# Mutating a minibinder against 7,8-dihydroneopterin aldolase

The target was 7,8-dihydroneopterin aldolase from Bacteroidota.

Target sequence: METKIPIGIIELEEMEFYAYHGCFKEENVVGNRFLANIAIKTDMGRPMQTDKIEDALNYVKVYELVRTEMQQTSNLLEHVTARIIDSLYRHFPEIQWCRVKVSKMNPPMGGQMKRVSVTLER

Starting binder sequence: GEERRRRLIEELPSIFRELQREIEGIPGASVLIFRLGDTFYLSVRVNGRKREAPFSDSDEIRRKFEEALRELRQ

The two are predicted to dock like this:
Amino acid sequence: METKIPIGIIELEEMEFYAYHGCFKEENVVGNRFLANIAIKTDMGRPMQTDKIEDALNYVKVYELVRTEMQQTSNLLEHVTARIIDSLYRHFPEIQWCRVKVSKMNPPMGGQMKRVSVTLER
Amino acid sequence: GEERRRRLIEELPSIFRELQREIEGIPGASVLIFRLGDTFYLSVRVNGRKREAPFSDSDEIRRKFEEALRELRQ
């Protein structure tokens, strides 16, 4: 049906950073490798038809917003994850749904764990 | 080469911690390392201004960090 608006998913996967989130300040802990993963549902009807950059959600800007928030250290993974999802909605109010996952790789837990992650979605 | 890159990757967490400790003494400053493809970038920000530069070894990181701070604090 030509009248339905096509909702699509844009994914930015495995954005890699070295940052210092969720670490106790007095721990003798080295900086950590982080991954960010984002899925965004948005109306794709217009860019699918026009092939114009200005009609599409700008994923270069999405990445820039993520880098900006990742550069500001948070004491909690929940906090940096919340800042990212809030920033995305602030800059792209047309987003219909967004999932943000921030993973801290190889956390110093005393046992073997590949990653700990916080996921928020709205 | 490949051995040098592997060593850098293993050292990045420790290197970043040192940079973070140094930047904590500078009001309004922050640092991030991010990867784009096979290239690592150092991002330094002071009071809303930033400098970003690629690096390929640990000596290069420290030099570029110092350069960025000098430029951003002018």

All structures and effects on binding described here were computed, not measured.

## 1. Arg17→Gly

Arg17, in the binder's first helix, hydrogen-bonded to the backbone of target Glu27 and rested against target Asn28. Glycine was predicted to weaken binding relative to the starting design, which remained the baseline. Gly17 only grazed target Val29, so the likely cost was the loss of arginine's hold on this target loop.

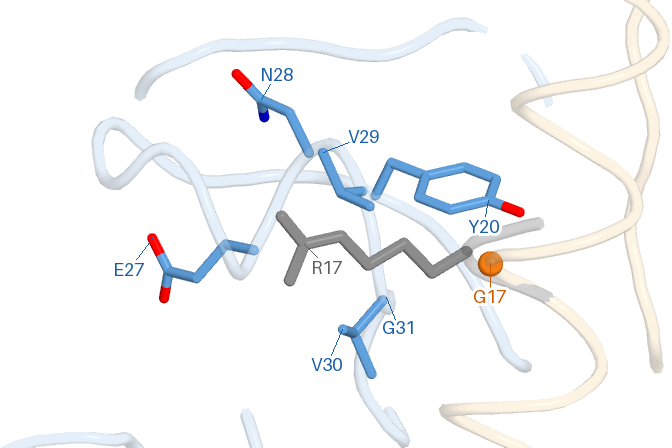
Arg17→Gly, with the old side chain in gray, the new residue in orange and target residues, including Glu27, Asn28 and Val29, in blue. Throughout, dashed lines are the polar contacts of just the one model drawn; some don't hold up in repeat predictions, and the text doesn't count them.

## 2. Phe34→Asp

Phe34, on the binder's first strand, lay against target Phe17, Tyr63 and Arg67. The predicted effect of aspartate was strongly negative. No reliable binding arrangement emerged. A short, charged group was probably a poor substitute for a ring among aromatic neighbors, even with an arginine nearby.

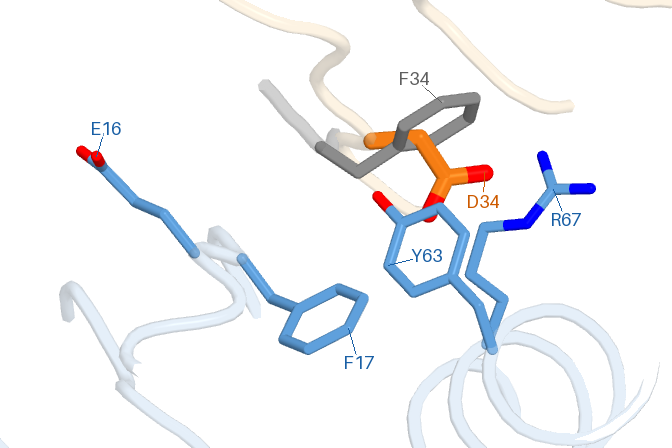
Phe34→Asp overlaid on the baseline pose, with target Phe17, Tyr63 and Arg67.

## 3. Phe34→Gln

Glutamine replaced the same binder ring beside target Phe17, Tyr63 and Arg67. This mutation was predicted to weaken binding greatly, and the binder's placement was uncertain. Since a neutral polar residue also fared badly, the loss of nonpolar bulk seemed a better explanation than charge alone.

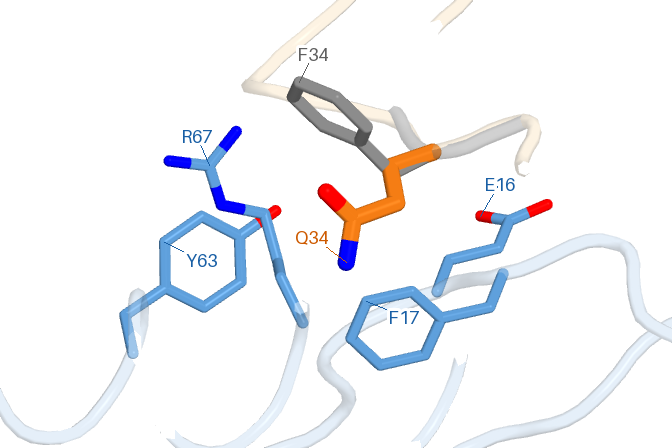
Phe34→Gln superimposed on the baseline pose, beside target Phe17, Tyr63 and Arg67.

## 4. Phe16→Arg

From the binder's first helix, Phe16 pressed against Tyr18 and Ala19 on a target strand. Predicted binding fell sharply with arginine. The mutant had no dependable pose, but a long, charged side chain plausibly suited this largely nonpolar patch poorly.

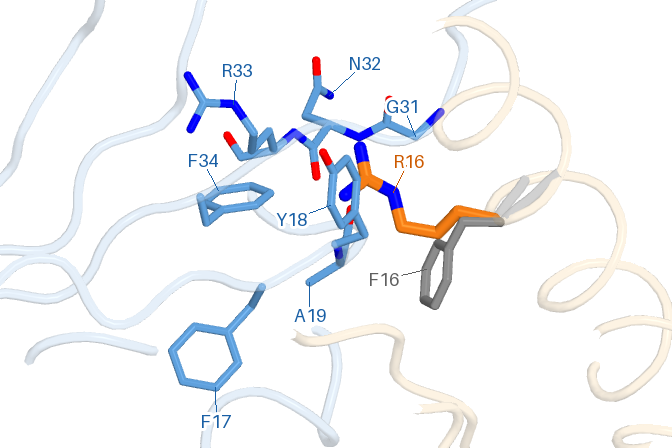
Phe16→Arg placed on the baseline pose, among target residues including Tyr18, Ala19 and Gly31.

## 5. Arg45→Glu

Arg45, on the binder's second strand, made only glancing contact with target Thr68 and Gln71. Reversing its charge had a large negative predicted effect and left the complex poorly defined. Those faint original contacts did not explain so large a loss.

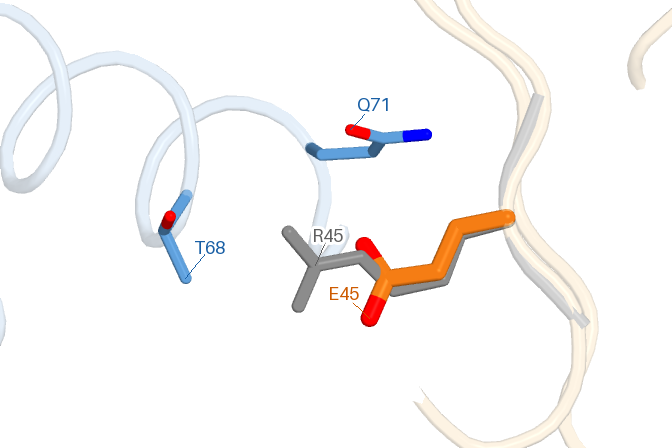
Arg45→Glu overlaid on the baseline pose, near target Thr68 and Gln71.

## 6. Arg17→Ala

Alanine replaced the binder arginine that reached the backbone of target Glu27 and leaned on target Asn28. The mutation was predicted to weaken binding. Ala17 merely brushed target Val29 and Val30. Because alanine favors helices, lost loop contacts seemed a likelier cause than helix flexibility for both this result and the glycine one.

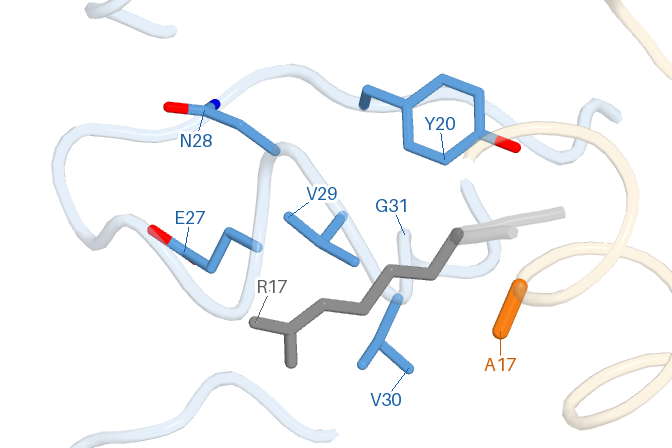
Arg17→Ala beside the target loop from Glu27 to Gly31.

## 7. Val44→Gln

Val44, on the binder's second strand, scarcely reached target Gln71. With glutamine there, binding was predicted to be much weaker, and no trustworthy pose was found. The interface contacts offered little explanation; valine favors strands and may have supported the binder's own fold.

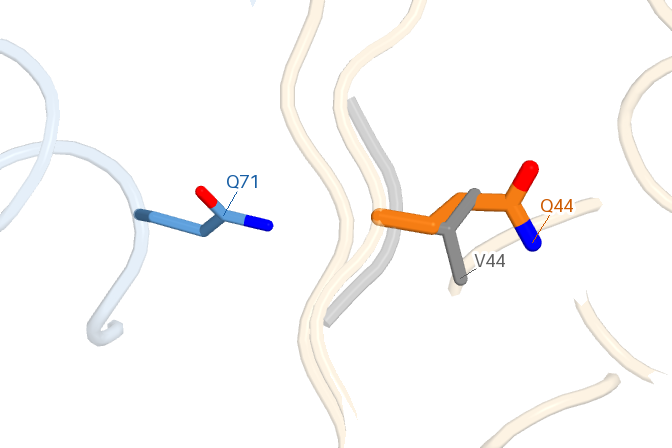
Val44→Gln superimposed on the baseline pose, with target Gln71.

## 8. Ile33→Tyr

Ile33, on the binder's first strand, shared a backbone-to-backbone hydrogen bond with target Tyr18 and also nestled against it. Tyrosine was predicted to weaken binding severely. The mutant could not be placed with confidence, perhaps because a large ring did not fit where the binder and target strands paired.

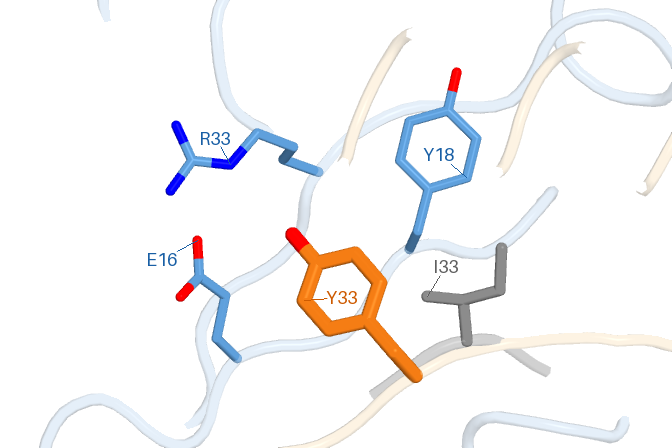
Ile33→Tyr with target Glu16, Tyr18 and Arg33.

## 9. Phe16→Lys

Lysine took the place of the binder ring that covered target Tyr18 and Ala19. The predicted effect was negative. The binder adopted a different pose, in which Lys16 hydrogen-bonded to target Tyr20 and the backbone of target Asn28, and touched target Val29. As with arginine, the original patch appeared to disfavor a charge, and the new polar contacts apparently did not compensate.

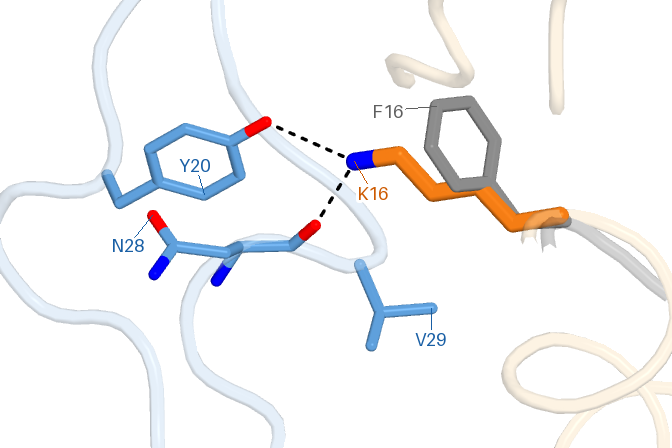
Phe16→Lys with the baseline binder overlaid on the new pose, near target Tyr20, Asn28 and Val29.

## 10. Arg35→Tyr

Arg35, on the binder's first strand, engaged target Glu16 through a backbone-to-backbone hydrogen bond, close packing and a salt bridge. Tyrosine brought a steep drop in predicted binding, with no well-defined pose. It could in principle have kept the backbone bond, which pointed to the lost charge pairing as a likely cause.

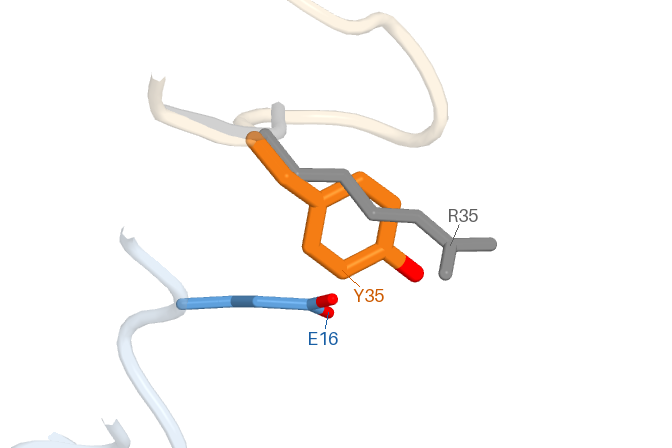
Arg35→Tyr placed on the baseline pose, next to target Glu16.

## 11. Phe16→Val

Valine replaced binder Phe16 at its contact with target Tyr18 and Ala19. This mutation was predicted to strengthen binding, and the mutant became the baseline. Val16 kept both contacts, while binder Pro13 gained one with target Asn32. A smaller side chain that was still nonpolar, unlike arginine or lysine, may have let the helix settle more snugly.

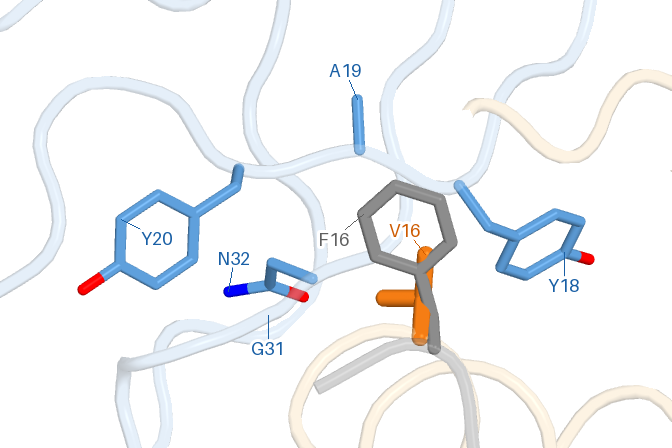
Phe16→Val among target residues including Tyr18, Ala19 and Asn32.

## 12. Ile9→Leu + Arg17→Lys + Phe34→Asp + Arg45→Ala

In the new baseline, Ile9 and Arg17 of the binder's first helix touched target Tyr18 and Val30, respectively. Binder Phe34 still met target Phe17, Tyr63 and Arg67, and binder Arg45 skimmed target Thr68 and Gln71. Together, the mutations were predicted to weaken binding greatly, and none was kept. No reliable pose emerged. Phe34→Asp was a plausible cause given its earlier effect alone, but the contributions could not be separated.

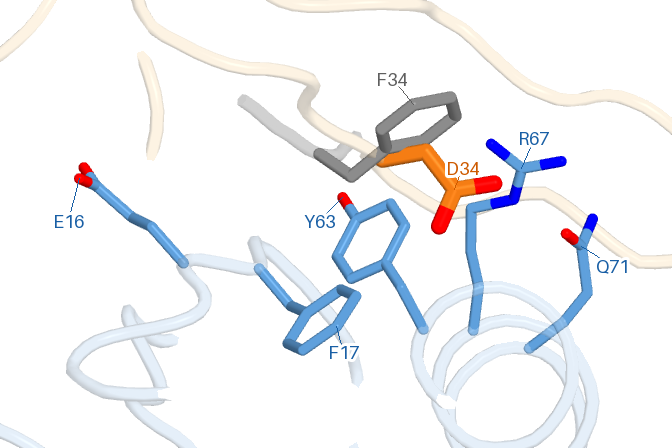
Phe34→Asp from the combined mutant, overlaid on the baseline pose near target Phe17, Tyr63 and Arg67.

## 13. Arg17→Gly

With Val16 in place, binder Arg17 rested on target Val30 and no longer bonded to target Glu27. The predicted effect of glycine was positive, and it joined Val16 in the baseline. Gly17 only grazed target Val30 and Gly31, but binder Arg21 gained a hydrogen bond to the backbone of target Val29, and binder Arg45 settled against target Gln71.

The same mutation had been unfavorable in the starting design. Once arginine had lost its hydrogen bond, removing it probably cost little and may have made room for the helix to engage the loop differently.

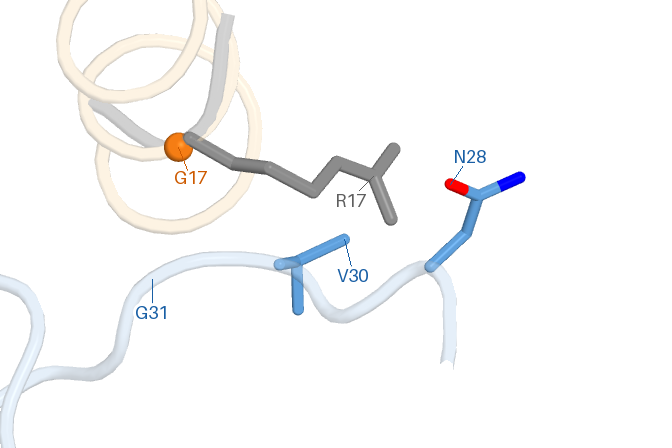
Arg17→Gly with target Asn28, Val30 and Gly31.

## 14. Glu52→Met

Glu52, on the binder's third strand, formed a salt bridge with target Arg67. Methionine was predicted to weaken binding substantially, and the pose became uncertain. Removing the acid probably both sacrificed the bridge and left binder Lys50 near target Arg67 without a balancing negative charge.

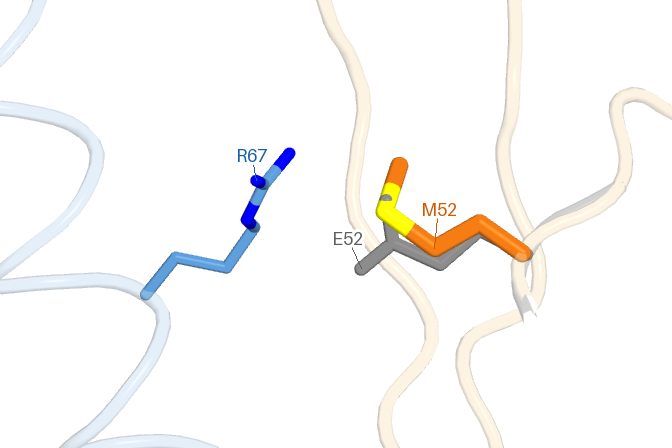
Glu52→Met superimposed on the baseline pose, beside target Arg67.

## 15. Ile33→Met

Methionine replaced the binder isoleucine that lay against target Tyr18 and paired with its backbone. A large negative effect on binding was predicted. Met33 instead made a backbone-to-backbone hydrogen bond with target Gly31. Binder Gln20 lost its contact with target Tyr20, and target Gln71 lost a hydrogen bond from binder Ser30 and packing from binder Arg45. A flexible, unbranched side chain seemed less able to hold the strand in position.

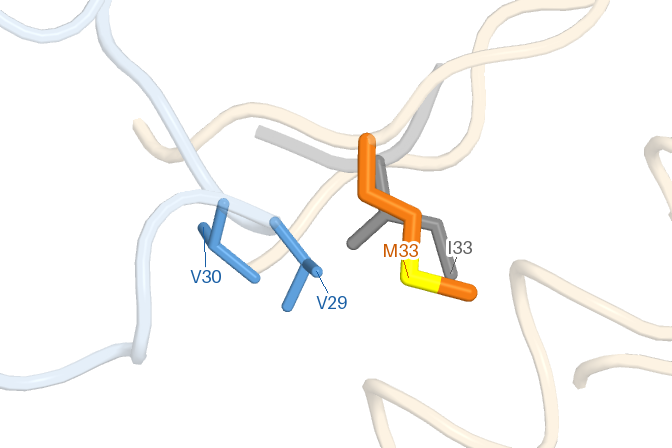
Ile33→Met with the baseline binder overlaid on the new pose, near target Val29 and Val30.

## 16. Ile33→Leu

Binder Ile33, the strand partner of target Tyr18, was changed to its isomer leucine. Predicted binding was far weaker, and no convincing pose was obtained. Alongside the tyrosine and methionine results, this suggested that hydrophobicity was not enough. Isoleucine branches at the beta carbon, next to the backbone, a shape that favors strands and that all three replacements lacked.

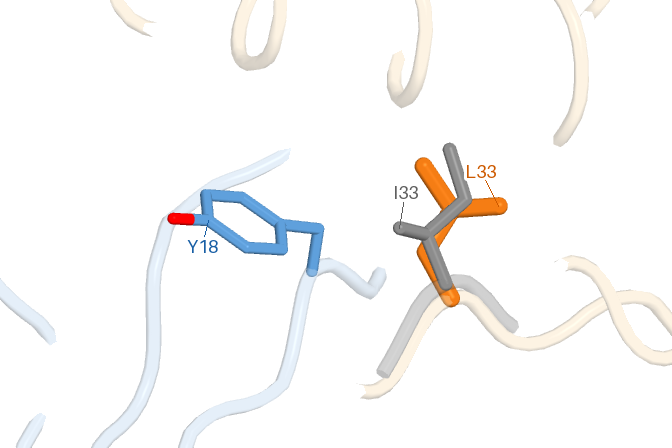
Ile33→Leu placed on the baseline pose, with target Tyr18.

## 17. Gln20→Ala + Gly25→Asp + Val31→Pro + Phe40→Leu

Gln20 in the binder's first helix touched target Tyr20, while Gly25 in the following loop had no consistent partner. Val31 on the binder's first strand brushed target Gln71, and Phe40 on its second lay against target Tyr18. The combination was predicted to weaken binding and was not carried forward.

Ala20 still met target Tyr20, Pro31 still brushed target Gln71, and neither Asp25 nor Leu40 made lasting contact. Binder Ile9 also left target Tyr18, and binder Ser30 traded a hydrogen bond to the side chain of target Gln71 for one to its backbone. Thinner packing around target Tyr18, or a proline distorting the strand, could have been responsible, but neither was isolated.

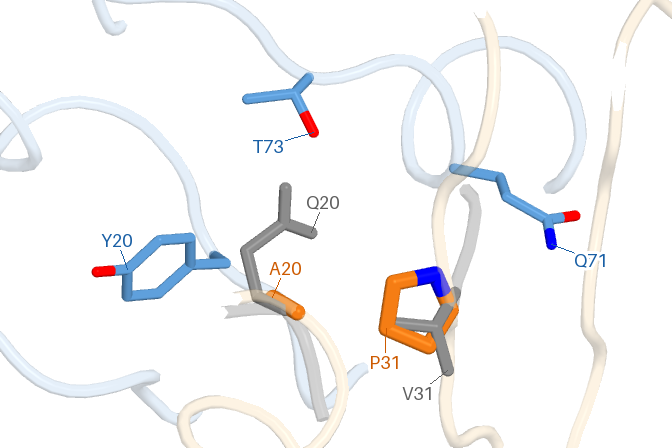
Gln20→Ala + Val31→Pro with target Tyr20, Gln71 and Thr73.

## 18. Gln20→Ala + Glu24→Lys + Arg45→Val + Glu66→Ala

Binder Gln20 rested on target Tyr20, which the binder's loop residue Glu24 scarcely reached. Binder Arg45 lay against target Gln71, and Glu66, in the binder's second helix, had no regular target contact. The predicted effect of the four mutations was positive, and all entered the baseline.

Ala20 now touched target Tyr20, Phe24 and Val29. Lys24 hydrogen-bonded to the backbones of target Phe24 and Glu26 and lay along target Phe24 and Val29. Val45 kept the contact with target Gln71, and Ala66 remained without a partner. Binder Arg21 added packing against target Val29, binder Ser30 bonded to the backbone of target Gln71, and the backbone of binder Val31 bonded to target Tyr20. Binder Ile9 lost its contact with target Tyr18, and binder Pro13 lost a backbone hydrogen bond with target Gly31.

The small alanine may have made room for the target loop while lysine's amine reached its carbonyls, although no single mutation could be credited.

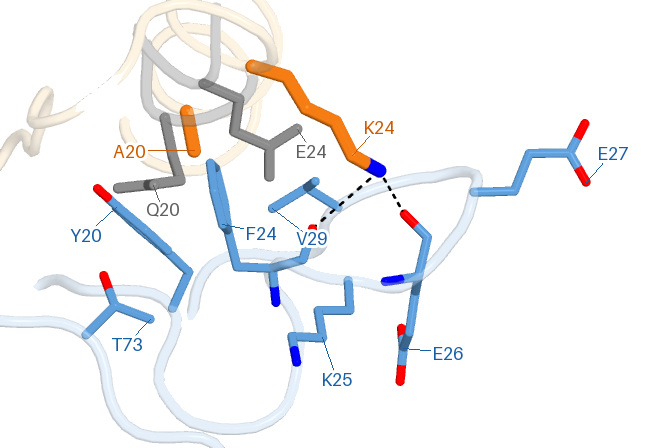
Gln20→Ala + Glu24→Lys among target residues including Tyr20, Phe24, Glu26 and Val29.

## The final design

The best design was mutant 18, carrying Phe16→Val + Arg17→Gly + Gln20→Ala + Glu24→Lys + Arg45→Val + Glu66→Ala. It was predicted to bind far better than the starting design, and its interface was modelled with confidence.

Final binder sequence: GEERRRRLIEELPSIVGELAREIKGIPGASVLIFRLGDTFYLSVVVNGRKREAPFSDSDEIRRKFAEALRELRQ

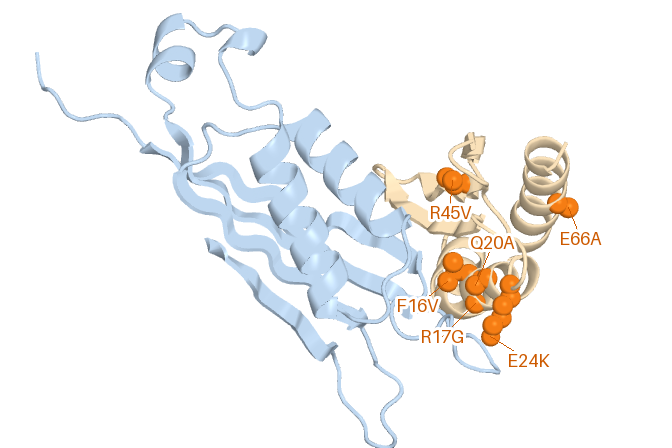
The whole final complex, with the target in pale blue, the binder in pale orange and side chains that differ from the start as orange spheres.

## What the target wanted from a binder

The predictions favored a binder strand paired with the backbone of target Glu16 and Tyr18. On that strand they preferred beta-branched Ile33 against target Tyr18, aromatic Phe34 against target Phe17 and Arg67, and positive Arg35 opposite target Glu16. Binder Leu32 and Leu36 added nonpolar packing, and binder Ser30 and Ser43 bonded to target Gln71, though these four were never varied. An acid at binder position 52 was favored opposite target Arg67.

Along the binder's first helix, the predictions favored compact, nonpolar Val16 over target Tyr18 and Ala19, and Gly17 only once Val16 was present. Binder Ala20 and Lys24, facing the target loop from Tyr20 to Val29, were favored as part of a group with Val45 and Ala66.

The changes predicted to be best avoided in the binder were a positive charge at 16, polar residues at 34, even conservative replacement of Ile33, and loss of the salt bridges at 35 and 52. Glutamine at 44 and glutamate at 45 were also strongly disfavored, although the residues they replaced had hardly touched the target.